# Substitutions in a minibinder against a DUF4258 protein

The binder covers a mixed surface on its target, a DUF4258 domain-containing protein from Gammaproteobacteria. A nonpolar patch on the target's helices lies beside a loop bearing a histidine and a short strand, with charged and polar side chains around them.

Target sequence: MDENNQPIVTFPLQDKVAKQIIRDLASNQTHKVRFGQHAKQRMTERNVTIRQVFDVLKSANSYFTERPHLTPGGSWKCNLLGIAAGERIEVVIDLKECETEPNAYIVTVMVK

Starting binder, 65 residues: QAAGMTDGERFLLLLFDAESDDPEEFLREIRRLFPGWSADELASAERNVREDFRERAEFRAAKAA

Predicted structure:
């Protein structure tokens, strides 16, 4: 029985499970979230803050515009869209090591 | 606002704004600022920092070319 409230990972990675992993990382394990340099550049150009991105990652109202799909490297890539501080923000996420030590790489951020 | 910034968010802000090219200098400061992190948390943060600084150097080199 899972006593630490971690998501139960099943494969292929279901949308619900992916959202649970993303929310847990953003809420409880932010040191396992890394921003790619392209994402940082986009955030600077569009005045998107780290808090706005994390609000999208944590929000129950955010939804996938690109569902998790398996990459050749064994990670799961997806796009999550939500609203933070009045902006529609889409976050492209590469979820790595979902079976063992989940961590996230933020590939890019787009303002819609 | 009532909502505060978590230690993880604070870490990412510091990393995001870091101007140094020296990851070891940054990591020394992180260890000082976040003494309550477990060994696993620190190991993950160190991996994050080293990969970020590596990618940062590559990105700057590509822009200078």
């Amino acid at each position: 029985m899972d006593e630490n409230n971690q998501p139960i990972v099943t494969f292929p990675l279901q949308d619900k499970v992916a959202k649970q992993i993303i929310r847990d990382l953003a809420s409880n394990q932010t040191h396992k979230v890394r921003f790619g340099q392209h994402a940082k550049q986009r955030m600077t150009e569009r005045n998107v803050t780290i808090r706005q991105v994390f609000d999208v990652l944590k929000s129950a109202n955010s939804y996938f515009t690109e569902r998790p799909h398996l990459t050749p490297g064994g990670s799961w890539k997806c796009n999550l869209l939500g609203i933070a501080a009045g902006e529609r923000i889409e976050v492209v996420i590469d979820l790595k090591e979902c079976e063992t030590e989940p961590n996230a790489y933020i590939v890019t951020v787009m303002v819609k | 606002q009532a909502a505060g910034m978590t230690d993880g968010e604070r870490f990412l802000l510091l990393l995001f704004d870091a101007e140094s090219d020296d990851p070891e200098e940054f990591l020394r400061e992180i260890r000082r600022l976040f003494p309550g992190w477990s060994a696993d948390e620190l190991a993950s943060a160190e991996r994050n920092v080293r990969e970020d600084f590596r990618e940062r150097a590559e990105f700057r080199a590509a822009k200078a070319a």

From helix 1, the binder's L12, L13 and F16 cover a patch formed by the target's M43, I50 and F54. Helix 3 runs past the target's H31, R34, Q37 and K40, making mostly polar contacts.

Every structure and outcome here is a computed prediction, untested by experiment. Each trial modifies the baseline, meaning the best design so far.

## Trial 1: G8A+S44D+D52T+F59W

G8A+S44D+D52T+F59W yields a binder predicted to hold the target more tightly. The larger ring of W59 keeps the contact with target Q37 and reaches H38, while D44 adds target K32 to its contact with H31. A8 grazes H31, and alanine generally suits a helix better than glycine. T52 gives up a hydrogen bond to target Q37 and a salt bridge with K40, so these appear dispensable. Elsewhere, binder W37 and A45 settle against H31, and the F16 backbone hydrogen-bonds to K40. No substitution can be credited alone, and all four enter the baseline.

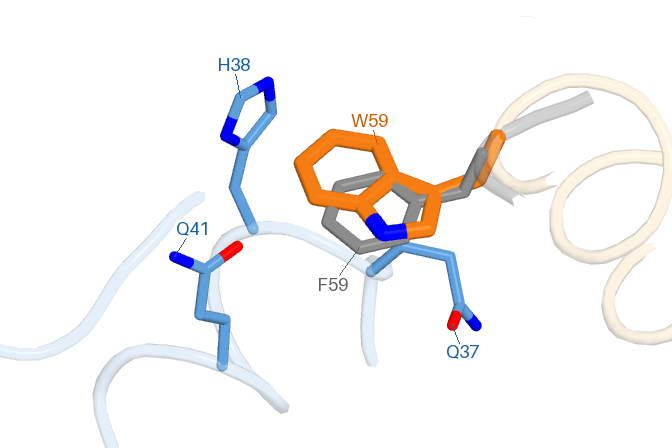
F59W beside target Q37, H38 and Q41, with the old side chain gray, the new one orange and target residues blue. The close-ups each come from a single predicted structure, whose polar contacts are dashed; a bond that most other predictions lack is treated as absent in the text.

## Trial 2: A45Q

A45Q is expected to weaken the complex greatly. Glutamine still touches target H31 from helix 3, but binder F11 loses that histidine, and N48 loses its hydrogen bonds to the backbone of H31 and V33. The longer side chain probably crowds a snug site and displaces its neighbours. A45 stays.

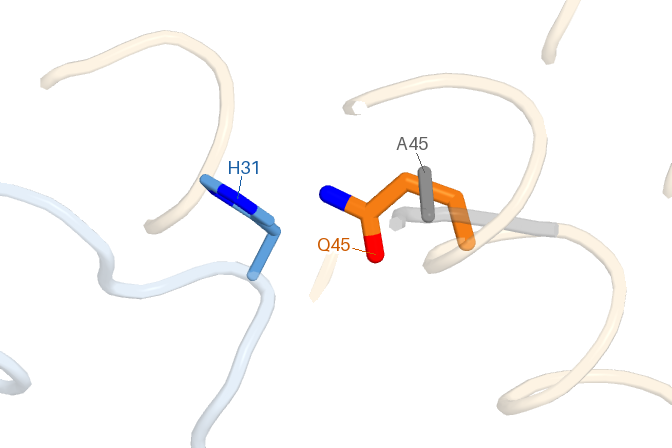
A45Q beside target H31.

## Trial 3: E41P+A45P+N48S+K63G

With E41P+A45P+N48S+K63G, the design is predicted to bind far more weakly than the baseline. It has no reliable placement on the target, so only the old contacts can guide us. Two prolines, which cannot donate backbone hydrogen bonds, probably distort helix 3 where it meets target H31. Serine may also be too short to reach the target backbone as N48 does. The set is discarded.

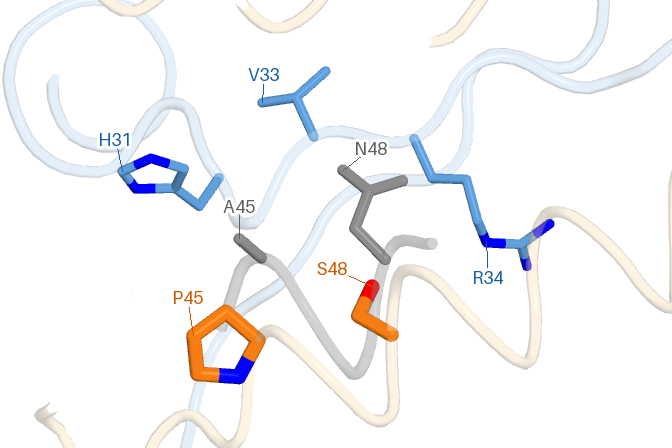
N48S and A45P overlaid on the baseline pose, near target H31, V33 and R34.

## Trial 4: A8G+L13I+E51M+R56E

Relative to the baseline, A8G+L13I+E51M+R56E sharply weakens the predicted association. I13 still meets target I50 and M51 still meets R34. E56 removes a like-charge pairing with target K40, but only brushes Q37, which arginine lay against. G8, along with binder W37 and A45, loses touch with H31, and E55 leaves target G36. Looser packing may outweigh the improved charge pairing, and none is kept.

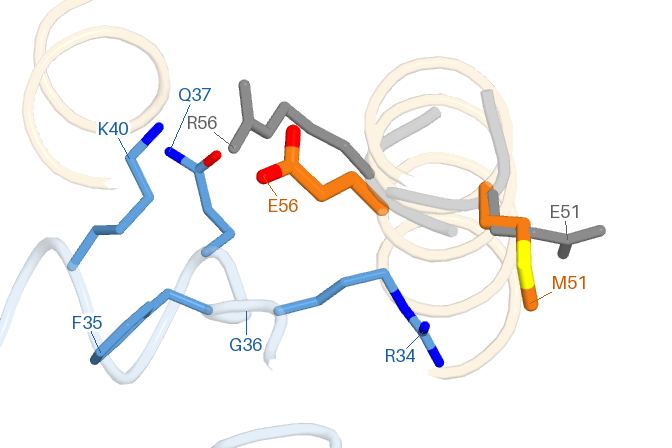
R56E and E51M near target R34, Q37 and K40, with the old binder overlaid on the new pose.

## Trial 5: L12I+F16N+E55N+W59H

With L12I+F16N+E55N+W59H in place, predicted binding is much worse. The binder moves to another site, with I12 near target T71 and K77, N16 hydrogen-bonded to N79, and N55 and H59 making only glancing contacts. Plausibly, the original site loses its hold once F16 no longer covers target M43 and I50 and E55 no longer pairs with R34. The baseline stands.

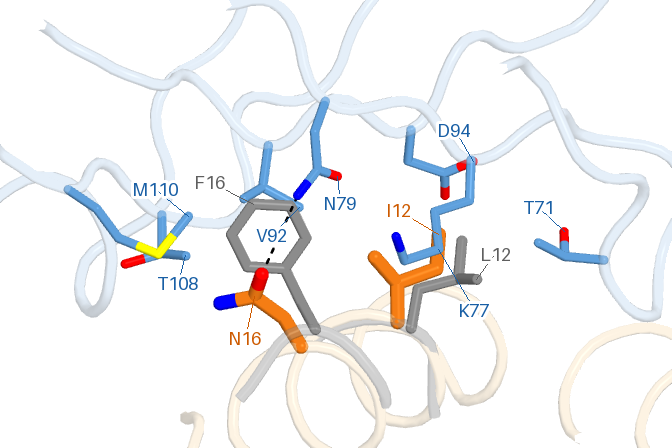
L12I and F16N near target T71, K77, N79 and M110, with the old binder overlaid on the new pose.

## Trial 6: F11Y+L12I+D44N+E55K

F11Y+L12I+D44N+E55K gives a far looser binder in the prediction, with no dependable bound arrangement. Three substitutions are chemically modest, although they border target T30, H31 and K32. E55K reverses the charge of a residue that forms a salt bridge with target R34 and hydrogen bonds with Y105 and the Q37 backbone. It is the leading suspect, but is not isolated here. All are dropped.

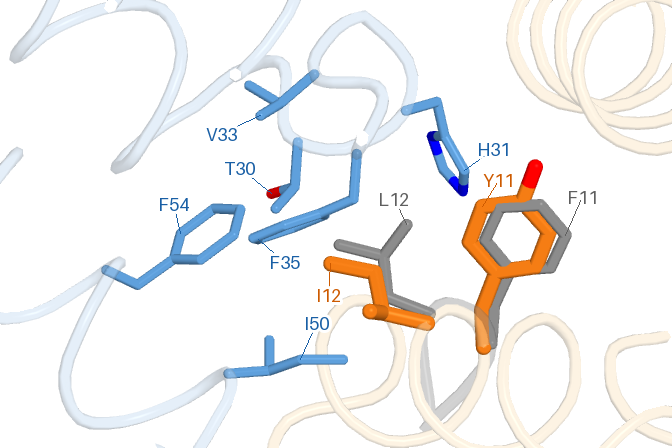
L12I and F11Y overlaid on the baseline pose, near target T30, H31, F35 and F54.

## Trial 7: E9V+D44F+A45I+E55R

Expect E9V+D44F+A45I+E55R to weaken the complex severely. The model cannot settle on a pose. Arginine would put a positive charge against target R34, while F44 and I45 add bulk beside H31, where glutamine already fared poorly at position 45. V9 removes an acid near target K58. Any of these could contribute, and the baseline is unchanged.

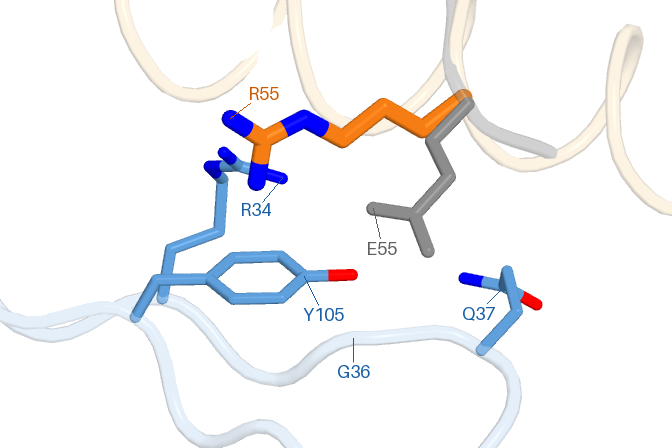
E55R overlaid on the baseline pose, near target R34, G36, Q37 and Y105.

## Trial 8: E55L

E55L is predicted to bind far more weakly than the baseline, with no trustworthy pose. Leucine favours helices and could offer nonpolar contact, but it can neither pair with target R34 nor accept hydrogen bonds from Y105 and the Q37 backbone. Because this substitution stands alone, it is good evidence that the glutamate anchors helix 3. E55 is retained.

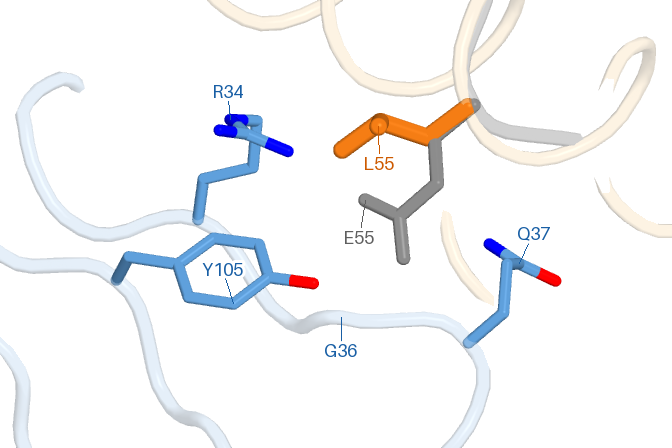
E55L overlaid on the baseline pose, near target R34, G36, Q37 and Y105.

## Trial 9: A3E+A8S+L13Y+E51K

A3E+A8S+L13Y+E51K weakens the modelled association relative to the baseline. S8 rests against target T30, and Y13 keeps I50 while adding a hydrogen bond to the R51 backbone. However, position 3 loses its backbone hydrogen bond to R51, and K51 brings a positive charge beside target R34. Binder D44 also ends up near the like-charged target E101. Repulsion may offset the new contacts, and the set is not adopted.

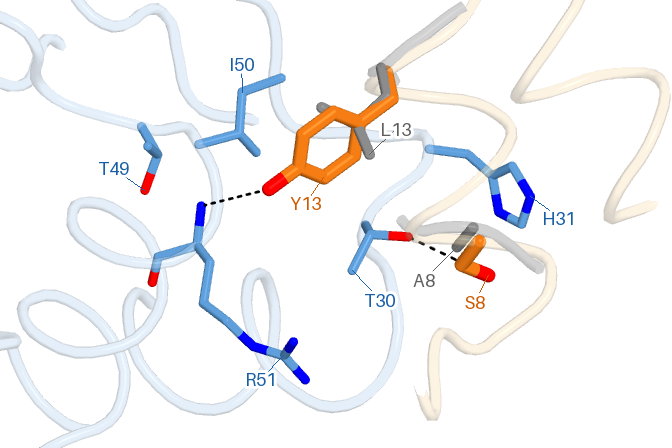
A8S and L13Y near target T30, H31, I50 and R51.

## Trial 10: A8K+L12F+F16Y+W59Y

Carrying A8K+L12F+F16Y+W59Y, the binder is likely to bind much worse, and its position becomes uncertain. K8 and F12 add bulk facing target T30, and Y16 brings a hydroxyl toward the nonpolar M43 and I50. Y59 offers a smaller ring to Q37 and H38. Overcrowding along helix 1 is a reasonable guess, since the changes are not separated. None goes forward.

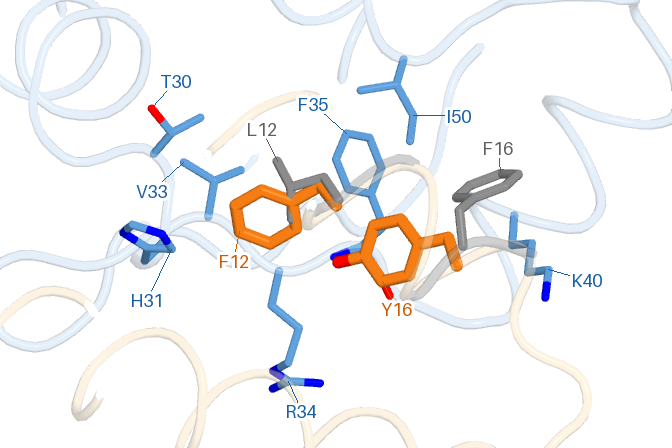
F16Y and L12F overlaid on the baseline pose, near target T30, F35, K40 and I50.

## Trial 11: A3Y+D44E+N48E+E55L

A3Y+D44E+N48E+E55L yields a much looser predicted binder, without a credible pose. E55L did this alone, so we learn little about its companions. In principle, N48E also costs something, because glutamate lacks the amide that lets asparagine donate a hydrogen bond to the target backbone around H31 and V33. The baseline holds.

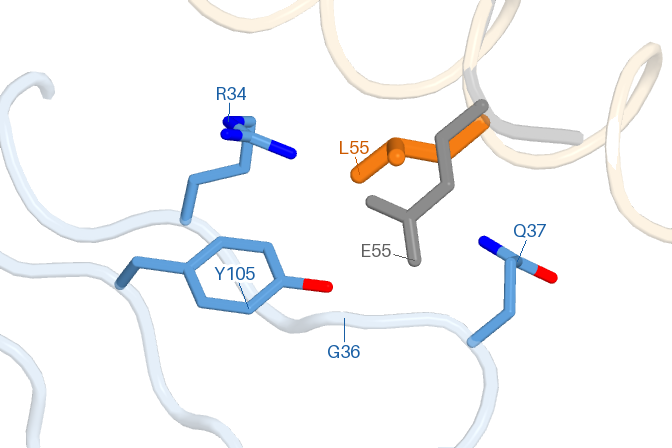
E55L overlaid on the baseline pose, beside target R34, Q37 and Y105.

## Trial 12: F11D

F11D is expected to destabilize the complex greatly, leaving no well-defined docking. F11 lies against target H31 from helix 1. A short, charged aspartate cannot supply the same flat, nonpolar surface, and it may also disturb the binder's own helix. Even a residue with a modest interface role can therefore matter, and F11 stays.

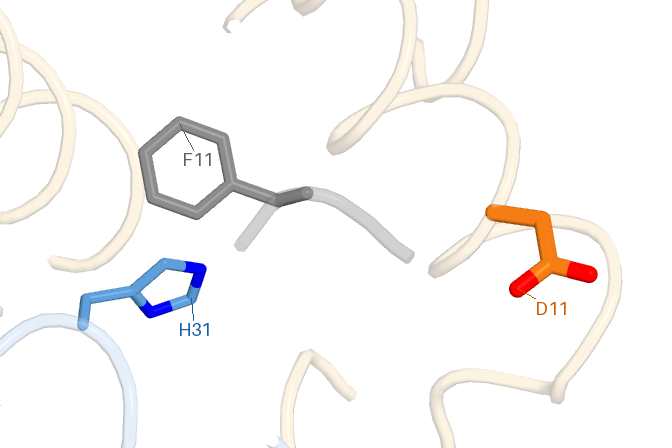
F11D overlaid on the baseline pose, beside target H31.

## Trial 13: A3G

A3G is predicted to bind about as strongly as the baseline. This loop residue loses its backbone hydrogen bond to target R51, while contact with I50 passes from binder L13 to L12. The hydrogen bond seems to contribute little, as is common at a flexible chain end. With no gain, A3 remains.

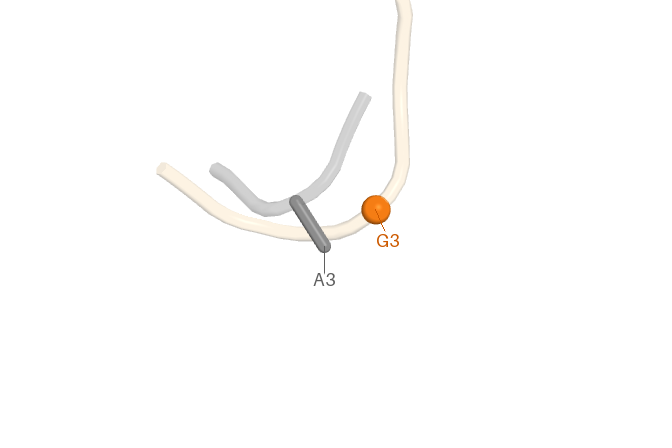
A3G, with no target residue close enough to be drawn.

## Trial 14: E9K+L13Q+E51N+R56A

Compared with the baseline, E9K+L13Q+E51N+R56A greatly weakens the computed association, and no convincing pose emerges. K9 would face the positive target R51 and K58, and Q13 puts a polar group against I50. N51 removes an acid beside target R34, and A56 is probably too short to reach Q37. Several small losses may add up, and the set is rejected.

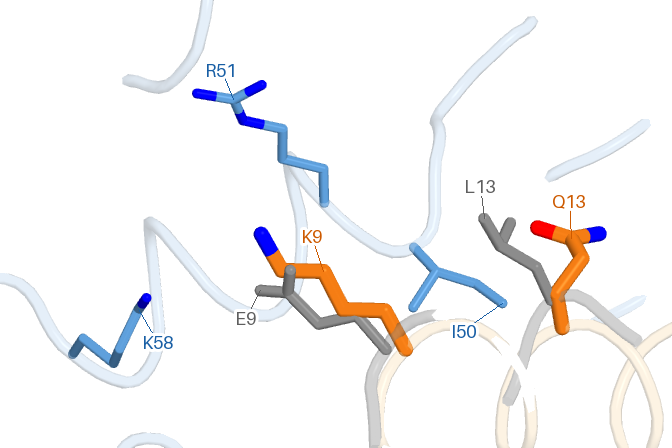
E9K and L13Q near target I50, R51 and K58.

## Trial 15: F11L+F16K+E51D+E55D

With F11L+F16K+E51D+E55D, modelled binding is far worse and the placement is unreliable. Both aspartates keep their charge but have less reach toward target R34. L11 removes the ring beside H31, and K16 brings a positive charge to the nonpolar patch next to target K40. With these changes together, we cannot tell whether aspartate could serve at position 55. None is retained.

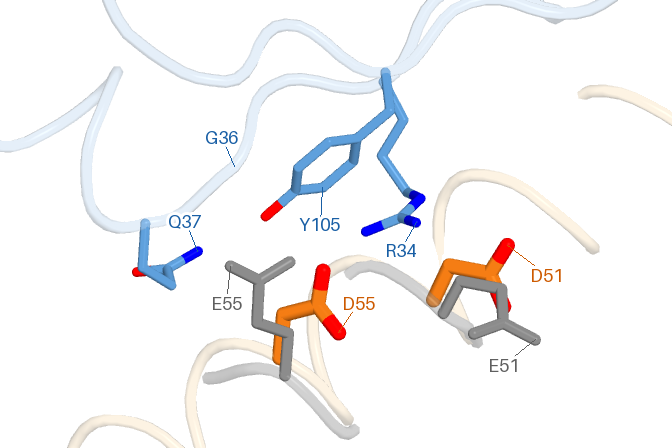
E55D and E51D overlaid on the baseline pose, near target R34, Q37 and Y105.

## Trial 16: W37F

W37F produces a tighter binder in the prediction. Tryptophan in this binder loop leans on target H31, whereas phenylalanine makes no steady target contact, and binder D44 now sits near the like-charged target E101. These contacts do not explain the gain. The smaller ring may let the binder settle better around H31. F37 joins the baseline.

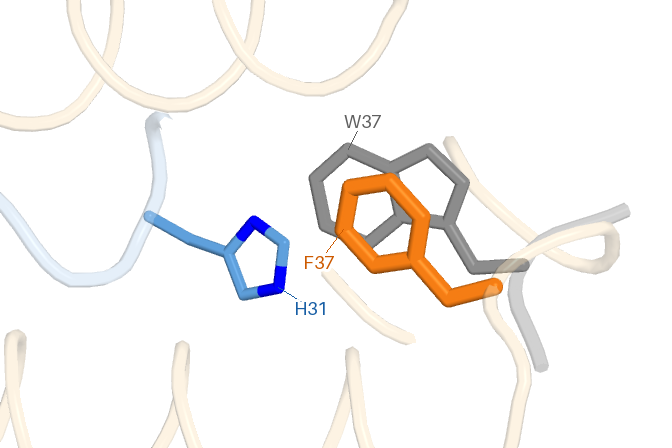
W37F near target H31.

## Trial 17: E9Y+F16L+E51D+E55A

E9Y+F16L+E51D+E55A is expected to weaken the complex heavily, and the model finds no secure pose. In this baseline, E9 forms a salt bridge with target K58, and both E51 and E55 pair with R34. The substitutions remove or shorten each of these acids. Leucine also offers less surface than F16 to target F35, K40, M43 and I50. Losing E55 may well suffice, and the set is discarded.

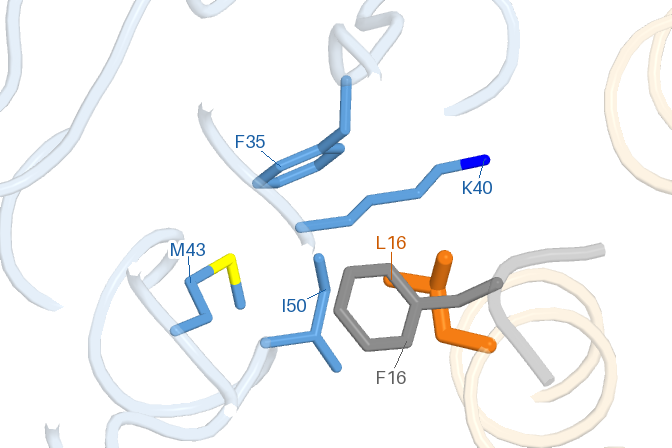
F16L near target F35, K40, M43 and I50.

## Trial 18: A2Y+A3E+M5F+L12V

A2Y+A3E+M5F+L12V is predicted to bind more strongly than the baseline. F5 lies against target R51, which methionine only grazed, and the E3 backbone hydrogen-bonds to the same arginine. Y2 makes no steady contact. V12 keeps target T30 and F54 and adds F35, while binder E9 gains F54. The smaller valine may let helix 1 sit closer, although no trial isolates it. All four are carried forward.

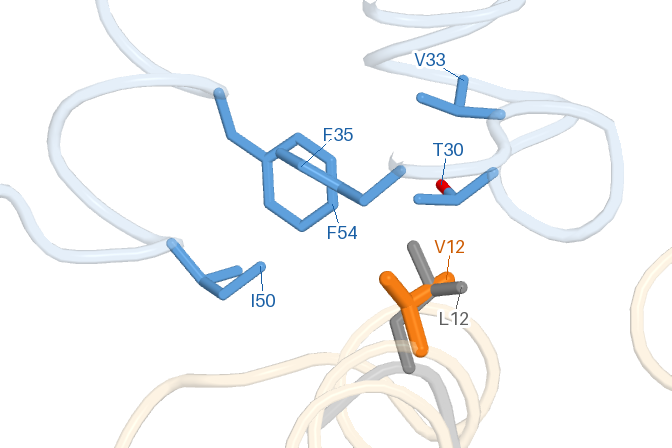
L12V among target T30, V33, F35, I50 and F54.

## The resulting design

The best design overall carries A2Y+A3E+M5F+G8A+L12V+W37F+S44D+D52T+F59W. It is predicted to bind far better than the start, with a confidently modelled interface in which F37 does touch target H31.

Final sequence: QYEGFTDAERFVLLLFDAESDDPEEFLREIRRLFPGFSADELADAERNVRETFRERAEWRAAKAA

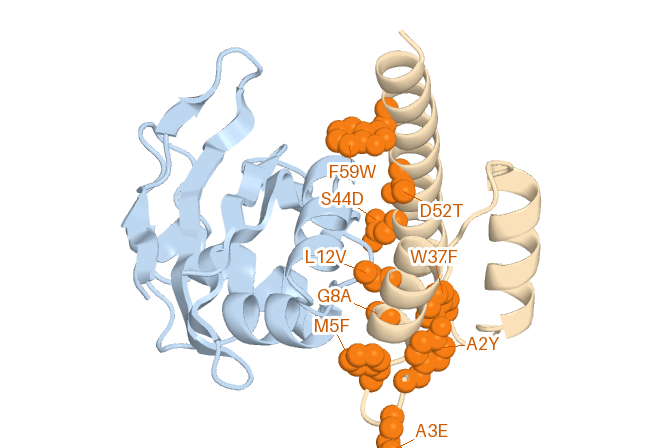
The final complex, with the target pale blue, the binder pale orange and side chains that differ from the start as orange spheres.

## What this target wants

The predictions favor glutamate at binder position 55, where it links target R34, Y105 and the Q37 backbone. Every variant replacing it fares far worse, although only leucine is tested alone.

Around target H31, they favor a close fit: phenylalanine at binder position 11, a small alanine at 45, and phenylalanine over tryptophan at 37. N48 supplies the hydrogen bonds to the nearby target backbone.

On the target's F35, M43, I50 and F54 patch, the best design uses nonpolar V12, L13 and F16. At the edges, it places F5 against target R51, W59 against Q37 and H38, and the acids E9 and E51 near K58 and R34. These preferences are less certain because they come from combined substitutions.

The predictions argue against a longer side chain at position 45 and aspartate at 11. More tentatively, they disfavor proline in helix 3, polar groups on the nonpolar patch, and positive charges facing target R34 or K58.